Testing single edits in a nanobody against a bacterial sorting domain

The target is a T9SS type A sorting domain-containing protein from the bacterium Ilyomonas limi; such domains mark proteins for export through the type IX secretion system. The binder is a nanobody, a single antibody domain. Its residues, like the target's, are numbered sequentially along the chain shown.

Target sequence: MSWRYVKPDSVSVTQVPASKLTAPLSYSNNTFSIYPNPATAVLHIQNSGKATFILTDQSGKRLLTKTIEGNGDLNVANVPAGAYYITNATTKTTQKIVITK

Starting design: QVKLQQSGGGLVQPGGSLRLSCAASESVSGVLIEGWYRQAPGNQRELVATITRGDPPEYADSVKGRFTISRDNAKNTVYLQMNNLEPGDTAVYYCNLLSISREYGPRNYWGQGTQVTVSS

Folding the sequences together gives this model.
């Protein structure tokens, strides 16, 4: 059974019904870019504002964490080859990357 | 499918306290980040507090010292204790859980929203 309900009419026209739980509604303007993909030693992150980025393996195990304002780099030279995720912890957006050696 | 059920909230006078709850319908593998967001009428949704697994909680400047996020692993529940509430805290509060697992990849789960109104 899903828990969903419509917010009271007293909220603004930007009210979001509970049925839209997985949509990145108000966060669509907070995307980030990473390159290169595949990467070998350095990931370049293009982002607006300040955010913490988390690199995880595919099981969710955290490997690296770095707080970046604007554009920045993440050193992945010591990360084994494979597939990984990088997450902006503020916007809760995630991208898949591949690391090769 | 995992659902986040929120409870708590309501109307409170300035200086009062509320505790919000966010219960997951089942244990979630690969939880990376849990948090609370809020949205006042006419504003964009803003981050209030987060727990990243392995790190101390982080808070928006406007709530530091007044709000506390915590987790009860046995109940699959995240809490937001809100003390010394101010009219500016009036908003709909949403909990969020981001997981990363091999089976499902990254998943964001959002609660249904809970109204908090601070008014004399």
């Amino acid at each position: 059974m899903s828990w969903r309900y419509v917010k009271p009419d007293s909220v603004s026209v930007t009210q979001v019904p509970a049925s839209k739980l997985t949509a990145p509604l108000s966060y669509s303007n907070n995307t980030f870019s990473i390159y290169p993909n595949p990467a070998t030693a350095v990931l370049h992150i293009q982002n607006s504002g300040k955010a913490t980025f988390i690199l995880t393996d595919q099981s969710g195990k955290r490997l690296l964490t770095k707080t970046i304002e604007g554009n920045g780099d993440l050193n992945v030279a010591n990360v084994p080859a494979g597939a990984y995720y990088i997450t902006n912890a503020t916007t809760k957006t995630t991208q898949k990357i591949v690391i090769t050696k | 499918q995992v659902k986040l059920q929120q409870s708590g909230g309501g109307l409170v006078q300035p200086g009062g306290s509320l505790r919000l709850s966010c219960a997951a319908s089942e244990s979630v593998s690969g939880v990376l980040i849990e948090g609370w967001y809020r949205q006042a009428p006419g504003n964009q949704r803003e981050l209030v507090a987060t727990i990243t697994r392995g790190d101390p909680p982080e808070y928006a400047d406007s709530v530091k010292g007044r709000f506390t996020i915590s987790r009860d692993n046995a109940k699959n529940t995240v809490y937001l204790q809100m003390n010394n509430l101010e009219p500016g805290d009036t908003a709909v509060y949403y909990c969020n859980l981001l997981s990363i697992s091999r089976e499902y990849g990254p998943r964001n789960y959002w609660g249904q929203g809970t109204q908090v109104t601070v008014s004399s």

How does the starting design sit? In the model, its three binding loops (CDRs) cover a face of target strands and their connecting loops. From CDR1, binder L32 lies against target I54, T56 and T87, while I33 meets I54, A89 and K92. From CDR2, D55 forms a salt bridge with target R62. CDR3 supplies much of the rest: L98 rests on the greasy part of K92, I100 on T56, G60 and Y85, and P106 on Y85 and T94. R102 pairs backbone to backbone with target Q58. In the framework, Y37 hydrogen-bonds to K92 and to the backbone of T90.

All structures and binding effects here are calculated, not measured in a laboratory. Each mutant is compared with the working design, meaning the best design so far, and replaces it only if it is predicted to be better.

1. What is the salt bridge from CDR2 worth? The edit is D55G, which removes the acidic side chain that pairs with target R62. Result: the edit is predicted to be neutral, and the working design stays as it is. G55 has almost no contact with R62, but the pose shifts, the backbone of neighbouring G54 hydrogen-bonds to R62, and W110 touches target A23. These new contacts may offset the lost charge pairing.

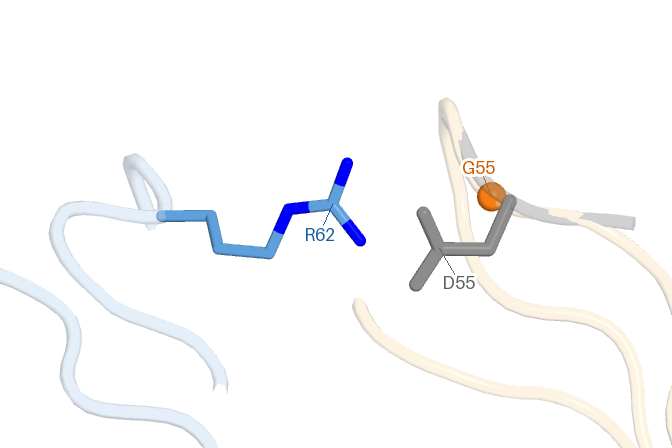
Close-up of D55G near target R62, with the old side chain in gray, the new one in orange and the target in blue. The close-ups each come from a single predicted structure, whose polar contacts are dashed; the text goes by what most predictions agree on, which may be fewer bonds.

2. Can CDR3 take a long, charged side chain where it meets Y85 and T94? The edit is P106R, replacing the proline that rests against both target residues. Result: predicted affinity is far lower, and the edit is dropped. The model gives no dependable pose, so there are no new contacts to interpret. A likely reason is that a charged group replaces a compact, nonpolar one.

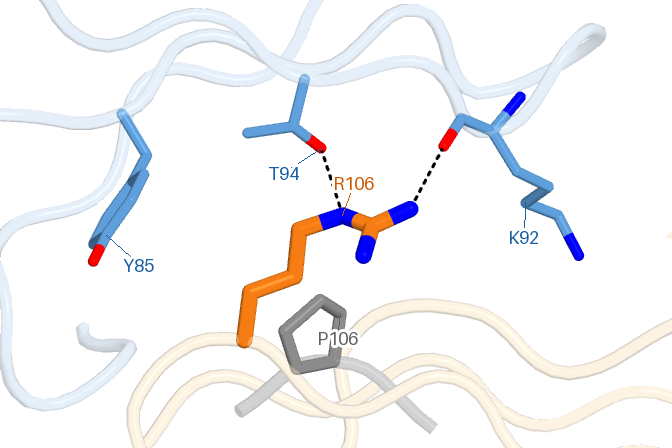
Close-up of P106R, with target Y85, K92 and T94 drawn.

3. Does a CDR3 residue matter if it has no steady contact with the target? The edit is Y109I, which swaps an aromatic ring for a smaller aliphatic side chain near the end of the loop. Result: the mutant is predicted to be neutral, so Y109 remains. I109 makes no steady contact either, although the pose shifts and L98 now reaches target T87. With little at stake at position 109 itself, a small effect is unsurprising.

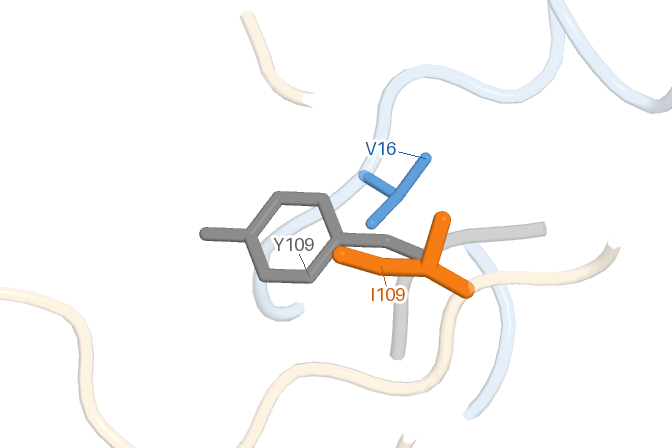
Close-up of Y109I, with target V16 drawn.

4. What if a leucine becomes its own isomer? The edit is L98I, in the middle of CDR3, where L98 lies against target K92. Result: this edit is predicted to be strongly deleterious, and L98 is kept. No reliable pose emerges for the mutant. The two side chains match in size and greasiness, so neither property accounts for the drop, and the contacts leave it unexplained.

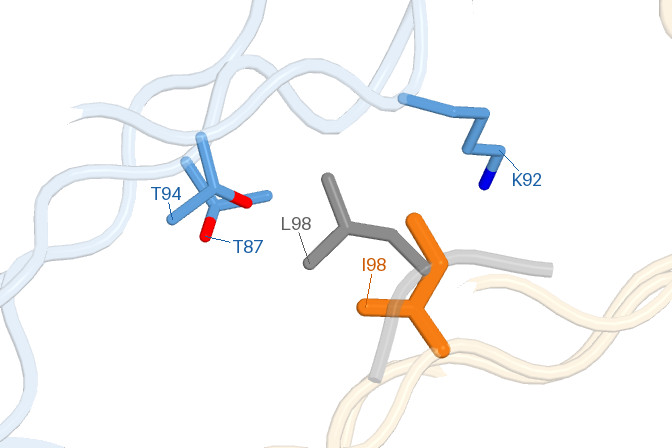
Close-up of L98I, with target T87, K92 and T94 drawn.

5. Is there room for a side chain where CDR3 has a glycine? The edit is G105L, beside P106; the glycine has only marginal contact with target Y85. Result: predicted affinity falls a long way, and the working design is unchanged. The model cannot place the mutant with confidence. One plausible reason is bulk, since leucine adds a sizeable side chain where there was none.

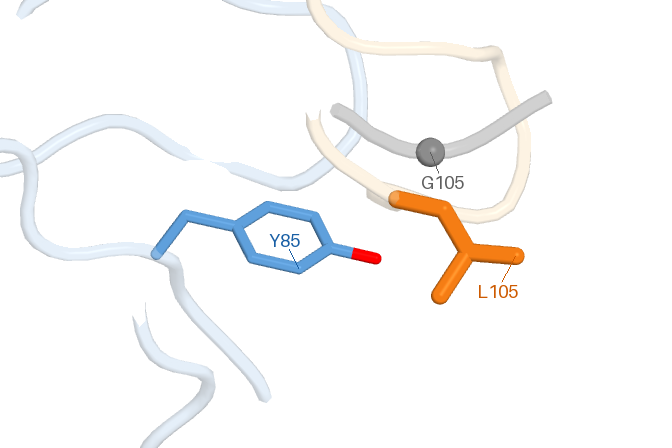
Close-up of G105L, the variant laid onto the earlier design's pose, with target Y85 drawn.

6. Would CDR2 do better with a greasier residue facing the strands? The edit is T52I; the binder's T52 has only slight contact with target I54 and R62. Result: the edit is predicted to be beneficial, and T52I joins the working design. The pose shifts, and I52 now lies against the target's own T52, I54 and A89. Isoleucine probably helps by offering more nonpolar surface than threonine.

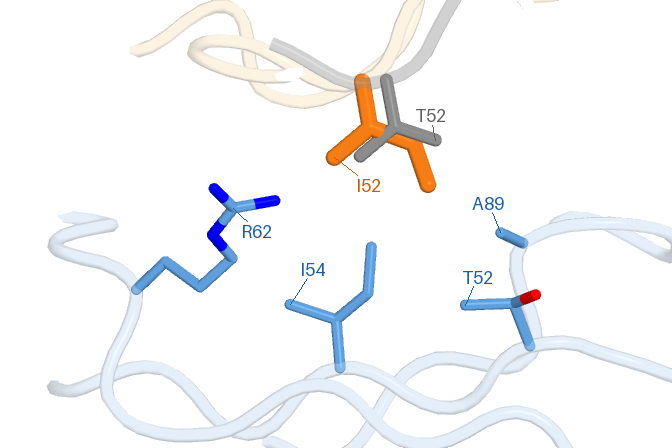
Close-up of T52I, with target T52, I54, R62 and A89 drawn.

7. Position 98 returns: what would an aromatic residue do there? The edit is L98Y, again replacing the leucine that rests on target K92. Result: predicted affinity is higher, and L98Y is carried forward alongside T52I. Y98 covers T87 as well as K92 and hydrogen-bonds to T94. The shifted pose has costs: Y37 loses its hydrogen bond to the backbone of T90, L47 leaves T90, and N96 no longer lies against K92. Tyrosine's larger ring and polar hydroxyl likely more than repay them.

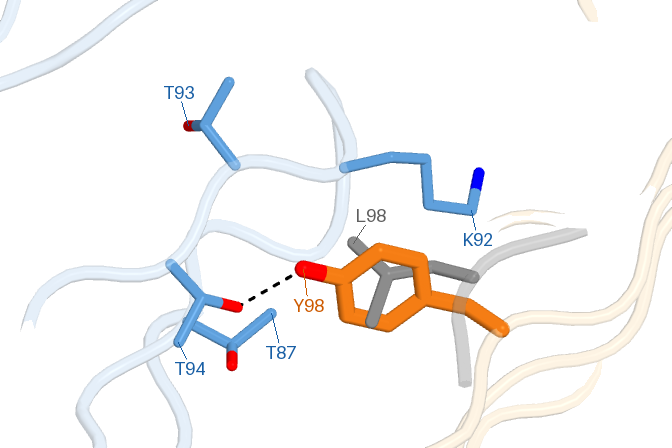
Close-up of L98Y, with target T87, K92, T93 and T94 drawn.

8. Does the new CDR2 isoleucine need its exact shape? The edit is I52L, tried where I52 touches target T52, I54 and A89. Result: the mutant is predicted to be neutral, and I52 stays. The pose is different, and L52 keeps only I54 of those three contacts. Equal greasiness may explain why so little changes in the prediction, though the altered pose makes this uncertain.

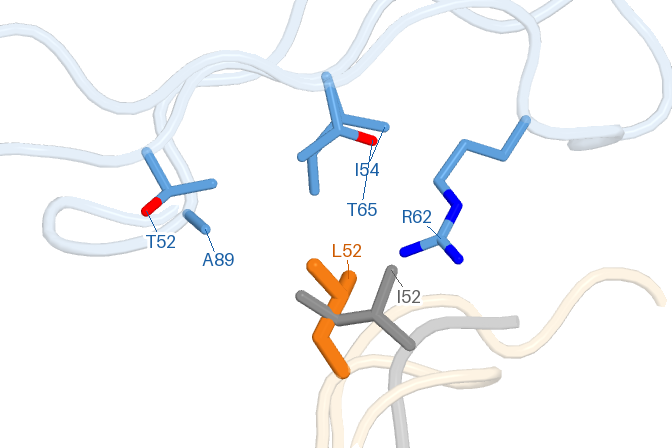
Close-up of I52L, with target T52, I54, R62, T65 and A89 drawn.

9. Could a bigger, aromatic side chain fill the space at the tip of CDR3? The edit is I100F; in the working design I100 sits against target G60 and Y85. Result: the edit is predicted to be strongly deleterious, and I100 is retained. No trustworthy pose is found. Phenylalanine is as nonpolar as isoleucine but larger, so its size is the likelier problem.

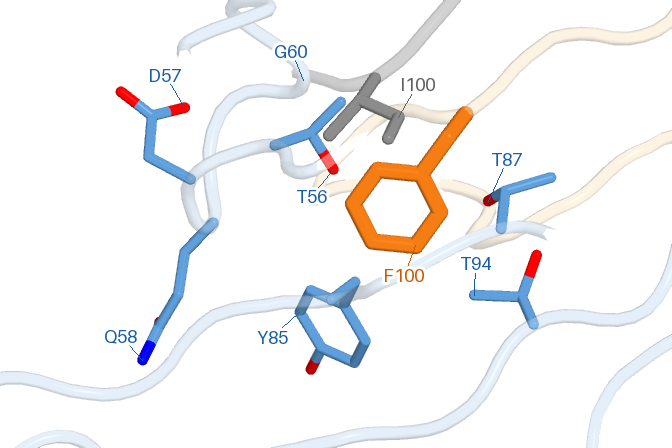
Close-up of I100F, with target T56, D57, Q58, G60, Y85, T87 and T94 drawn.

10. If arginine is tried at 106, what about a small, uncharged polar residue? The edit is P106N, at the proline that touches target Y85 and T94. Result: predicted affinity is much lower, and P106 remains. N106 hardly meets T94 and loses Y85. As the pose shifts, I52 leaves target T52 and A89, and R102 loses its backbone pairing with Q58. New contacts from G54 and D55 to R62, and from N108 to K92, do not make up for this. The common thread with P106R may be a polar group in a nonpolar contact.

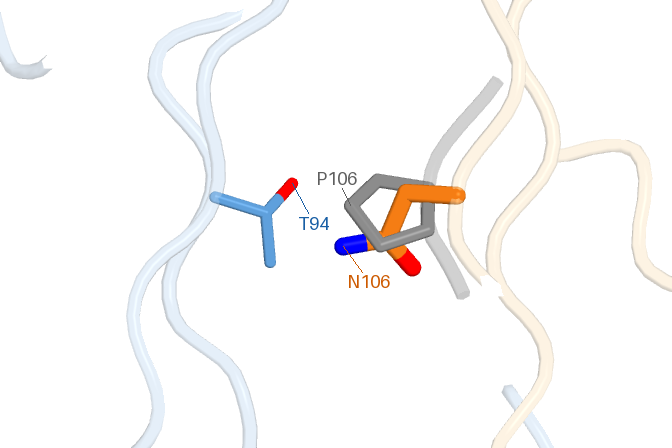
Close-up of P106N, the old binder laid onto the new pose, with target T94 drawn.

11. Leucine to isoleucine again, but now in CDR1? The edit is L32I, at the residue resting on target I54, T56 and T87. Result: the mutant is predicted to be beneficial, and L32I joins T52I and L98Y in the working design. I32 keeps T56 and T87 and exchanges I54 for G60, while I100 gains contact with Q58. Greasiness is unchanged, so the gain probably comes from a better fit between the surfaces.

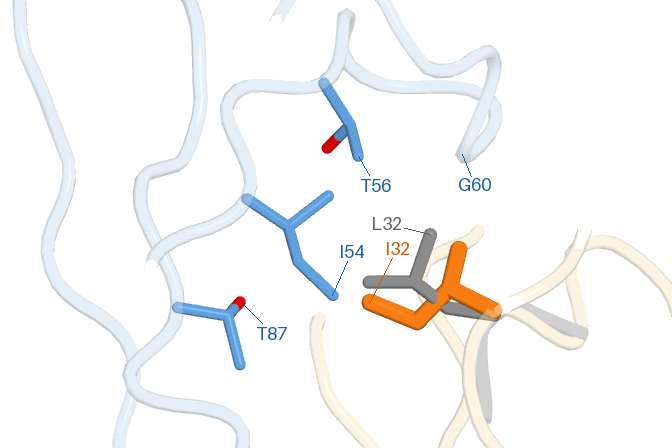
Close-up of L32I, the old binder laid onto the new pose, with target I54, T56, G60 and T87 drawn.

12. Can the tip of CDR3 be trimmed slightly? The edit is I100V. I100 now touches target Q58, G60 and Y85 and pairs backbone to backbone with G60. Result: the edit is predicted to be deleterious, and I100 stays. V100 keeps only Y85, and P106 loses its contact there. Y98 gains a hydrogen bond to the backbone of K92, and the backbone of S101 gains one to Y85, apparently without full compensation. Valine's smaller nonpolar surface may be the reason.

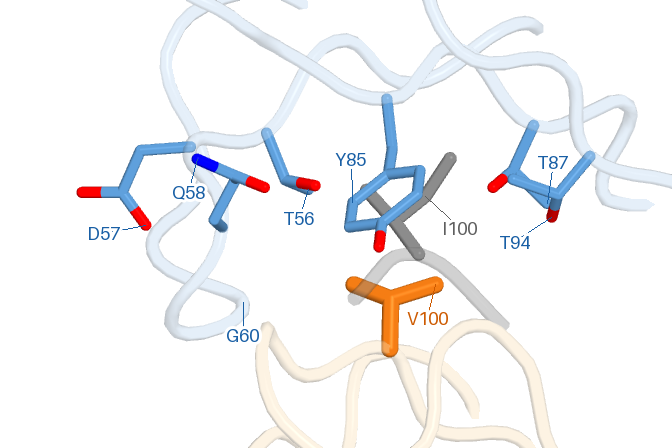
Close-up of I100V, with target T56, D57, Q58, G60, Y85, T87 and T94 drawn.

13. Would a polar ring serve in CDR1? The edit is I32H, at the isoleucine touching target T56, G60 and T87. Result: predicted affinity is far lower, and I32 is kept. H32 has no steady contact with the target. Neighbouring V31 moves in on T56 and R62 and pairs with the backbone of G60, but I52 loses target T52, and I100 loses Q58 and its backbone pairing with G60. Histidine's polarity probably suits this greasy contact poorly.

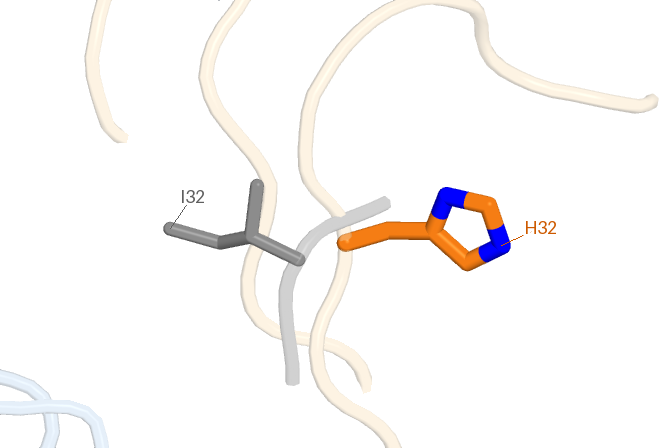
Close-up of I32H, the old binder laid onto the new pose, with no target residue close enough to be drawn.

14. Might an aromatic residue succeed at the CDR3 glycine? The edit is G105Y, at the position with marginal contact to target Y85. Result: the mutant is predicted to be strongly deleterious, and G105 remains. Y105 finds no steady contact. The pose shifts, N108 gains K92, and I100 gives up Q58 along with all its contact with G60. As with G105L, added bulk is the simplest suspect.

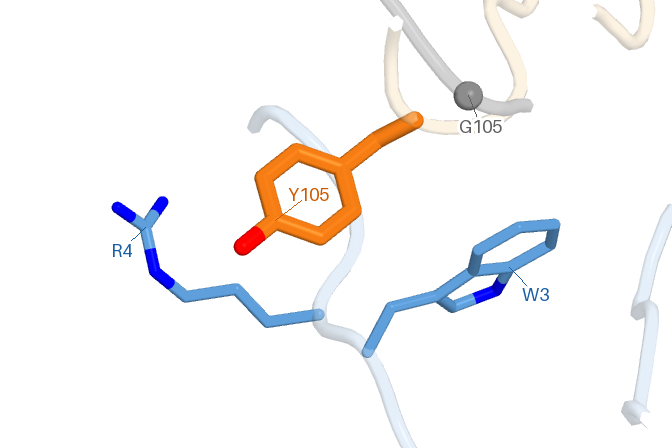
Close-up of G105Y, the old binder laid onto the new pose, with target W3 and R4 drawn.

15. Does the CDR2 acid matter more now that its surroundings have changed? The edit is D55S, which replaces the partner of target R62 with a small, uncharged residue. Result: the edit is predicted to be neutral, and D55 stays. S55 has little contact with R62, and I100 loses Q58 as the pose shifts. As with D55G, losing the charge pair costs little in the prediction, perhaps because water competes for both charges.

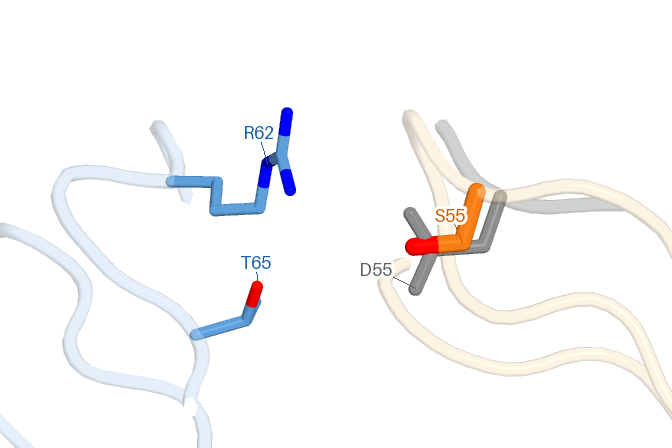
Close-up of D55S, with target R62 and T65 drawn.

16. Can the tip of CDR3 be polar? The edit is I100N, at the isoleucine that touches target Q58, G60 and Y85. Result: predicted affinity drops sharply, and the working design keeps I100. No pose can be assigned with confidence. Asparagine is smaller than isoleucine and much more polar, so loss of nonpolar contact is a reasonable inference.

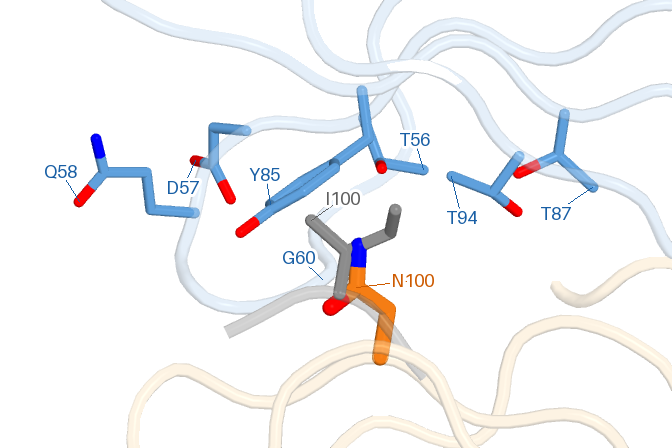
Close-up of I100N, with target T56, D57, Q58, G60, Y85, T87 and T94 drawn.

The overall best is the starting design with L32I, T52I and L98Y. Its predicted affinity is much higher than that of the start, and its modelled interface is confident.

Final design: QVKLQQSGGGLVQPGGSLRLSCAASESVSGVIIEGWYRQAPGNQRELVATIIRGDPPEYADSVKGRFTISRDNAKNTVYLQMNNLEPGDTAVYYCNLYSISREYGPRNYWGQGTQVTVSS

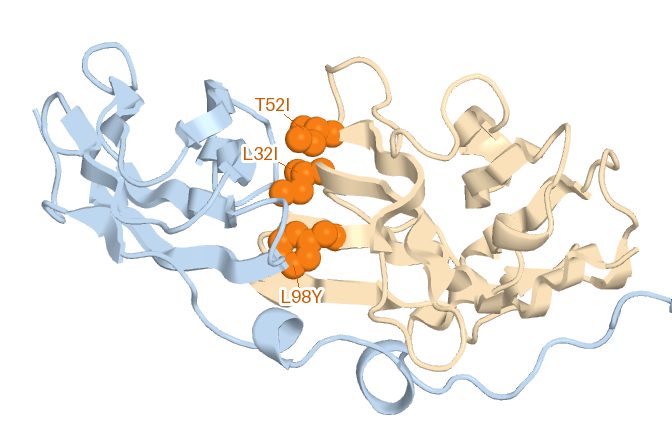
The whole final complex, with the target in pale blue, the binder in pale orange and the side chains that differ from the start as orange spheres.

What does this target want from a binder? The predictions favor a nonpolar surface laid over its strands, with a few polar contacts at the edges. In CDR1, position 32 favors isoleucine over leucine, and histidine fares badly. In CDR2, position 52 favors a greasy side chain over threonine, with isoleucine and leucine about equal. In CDR3, position 98 favors tyrosine, which covers T87 and K92 and bonds to T94; isoleucine fares badly there for no clear reason.

Position 100 favors isoleucine itself: valine, phenylalanine and asparagine all do worse. Position 106 favors proline over arginine or asparagine, and position 105 favors glycine over leucine or tyrosine. The salt bridge from D55 to R62 looks dispensable, since glycine and serine are both neutral. The main things to avoid are polar replacements at 32, 100 and 106, and added bulk at 100 and 105.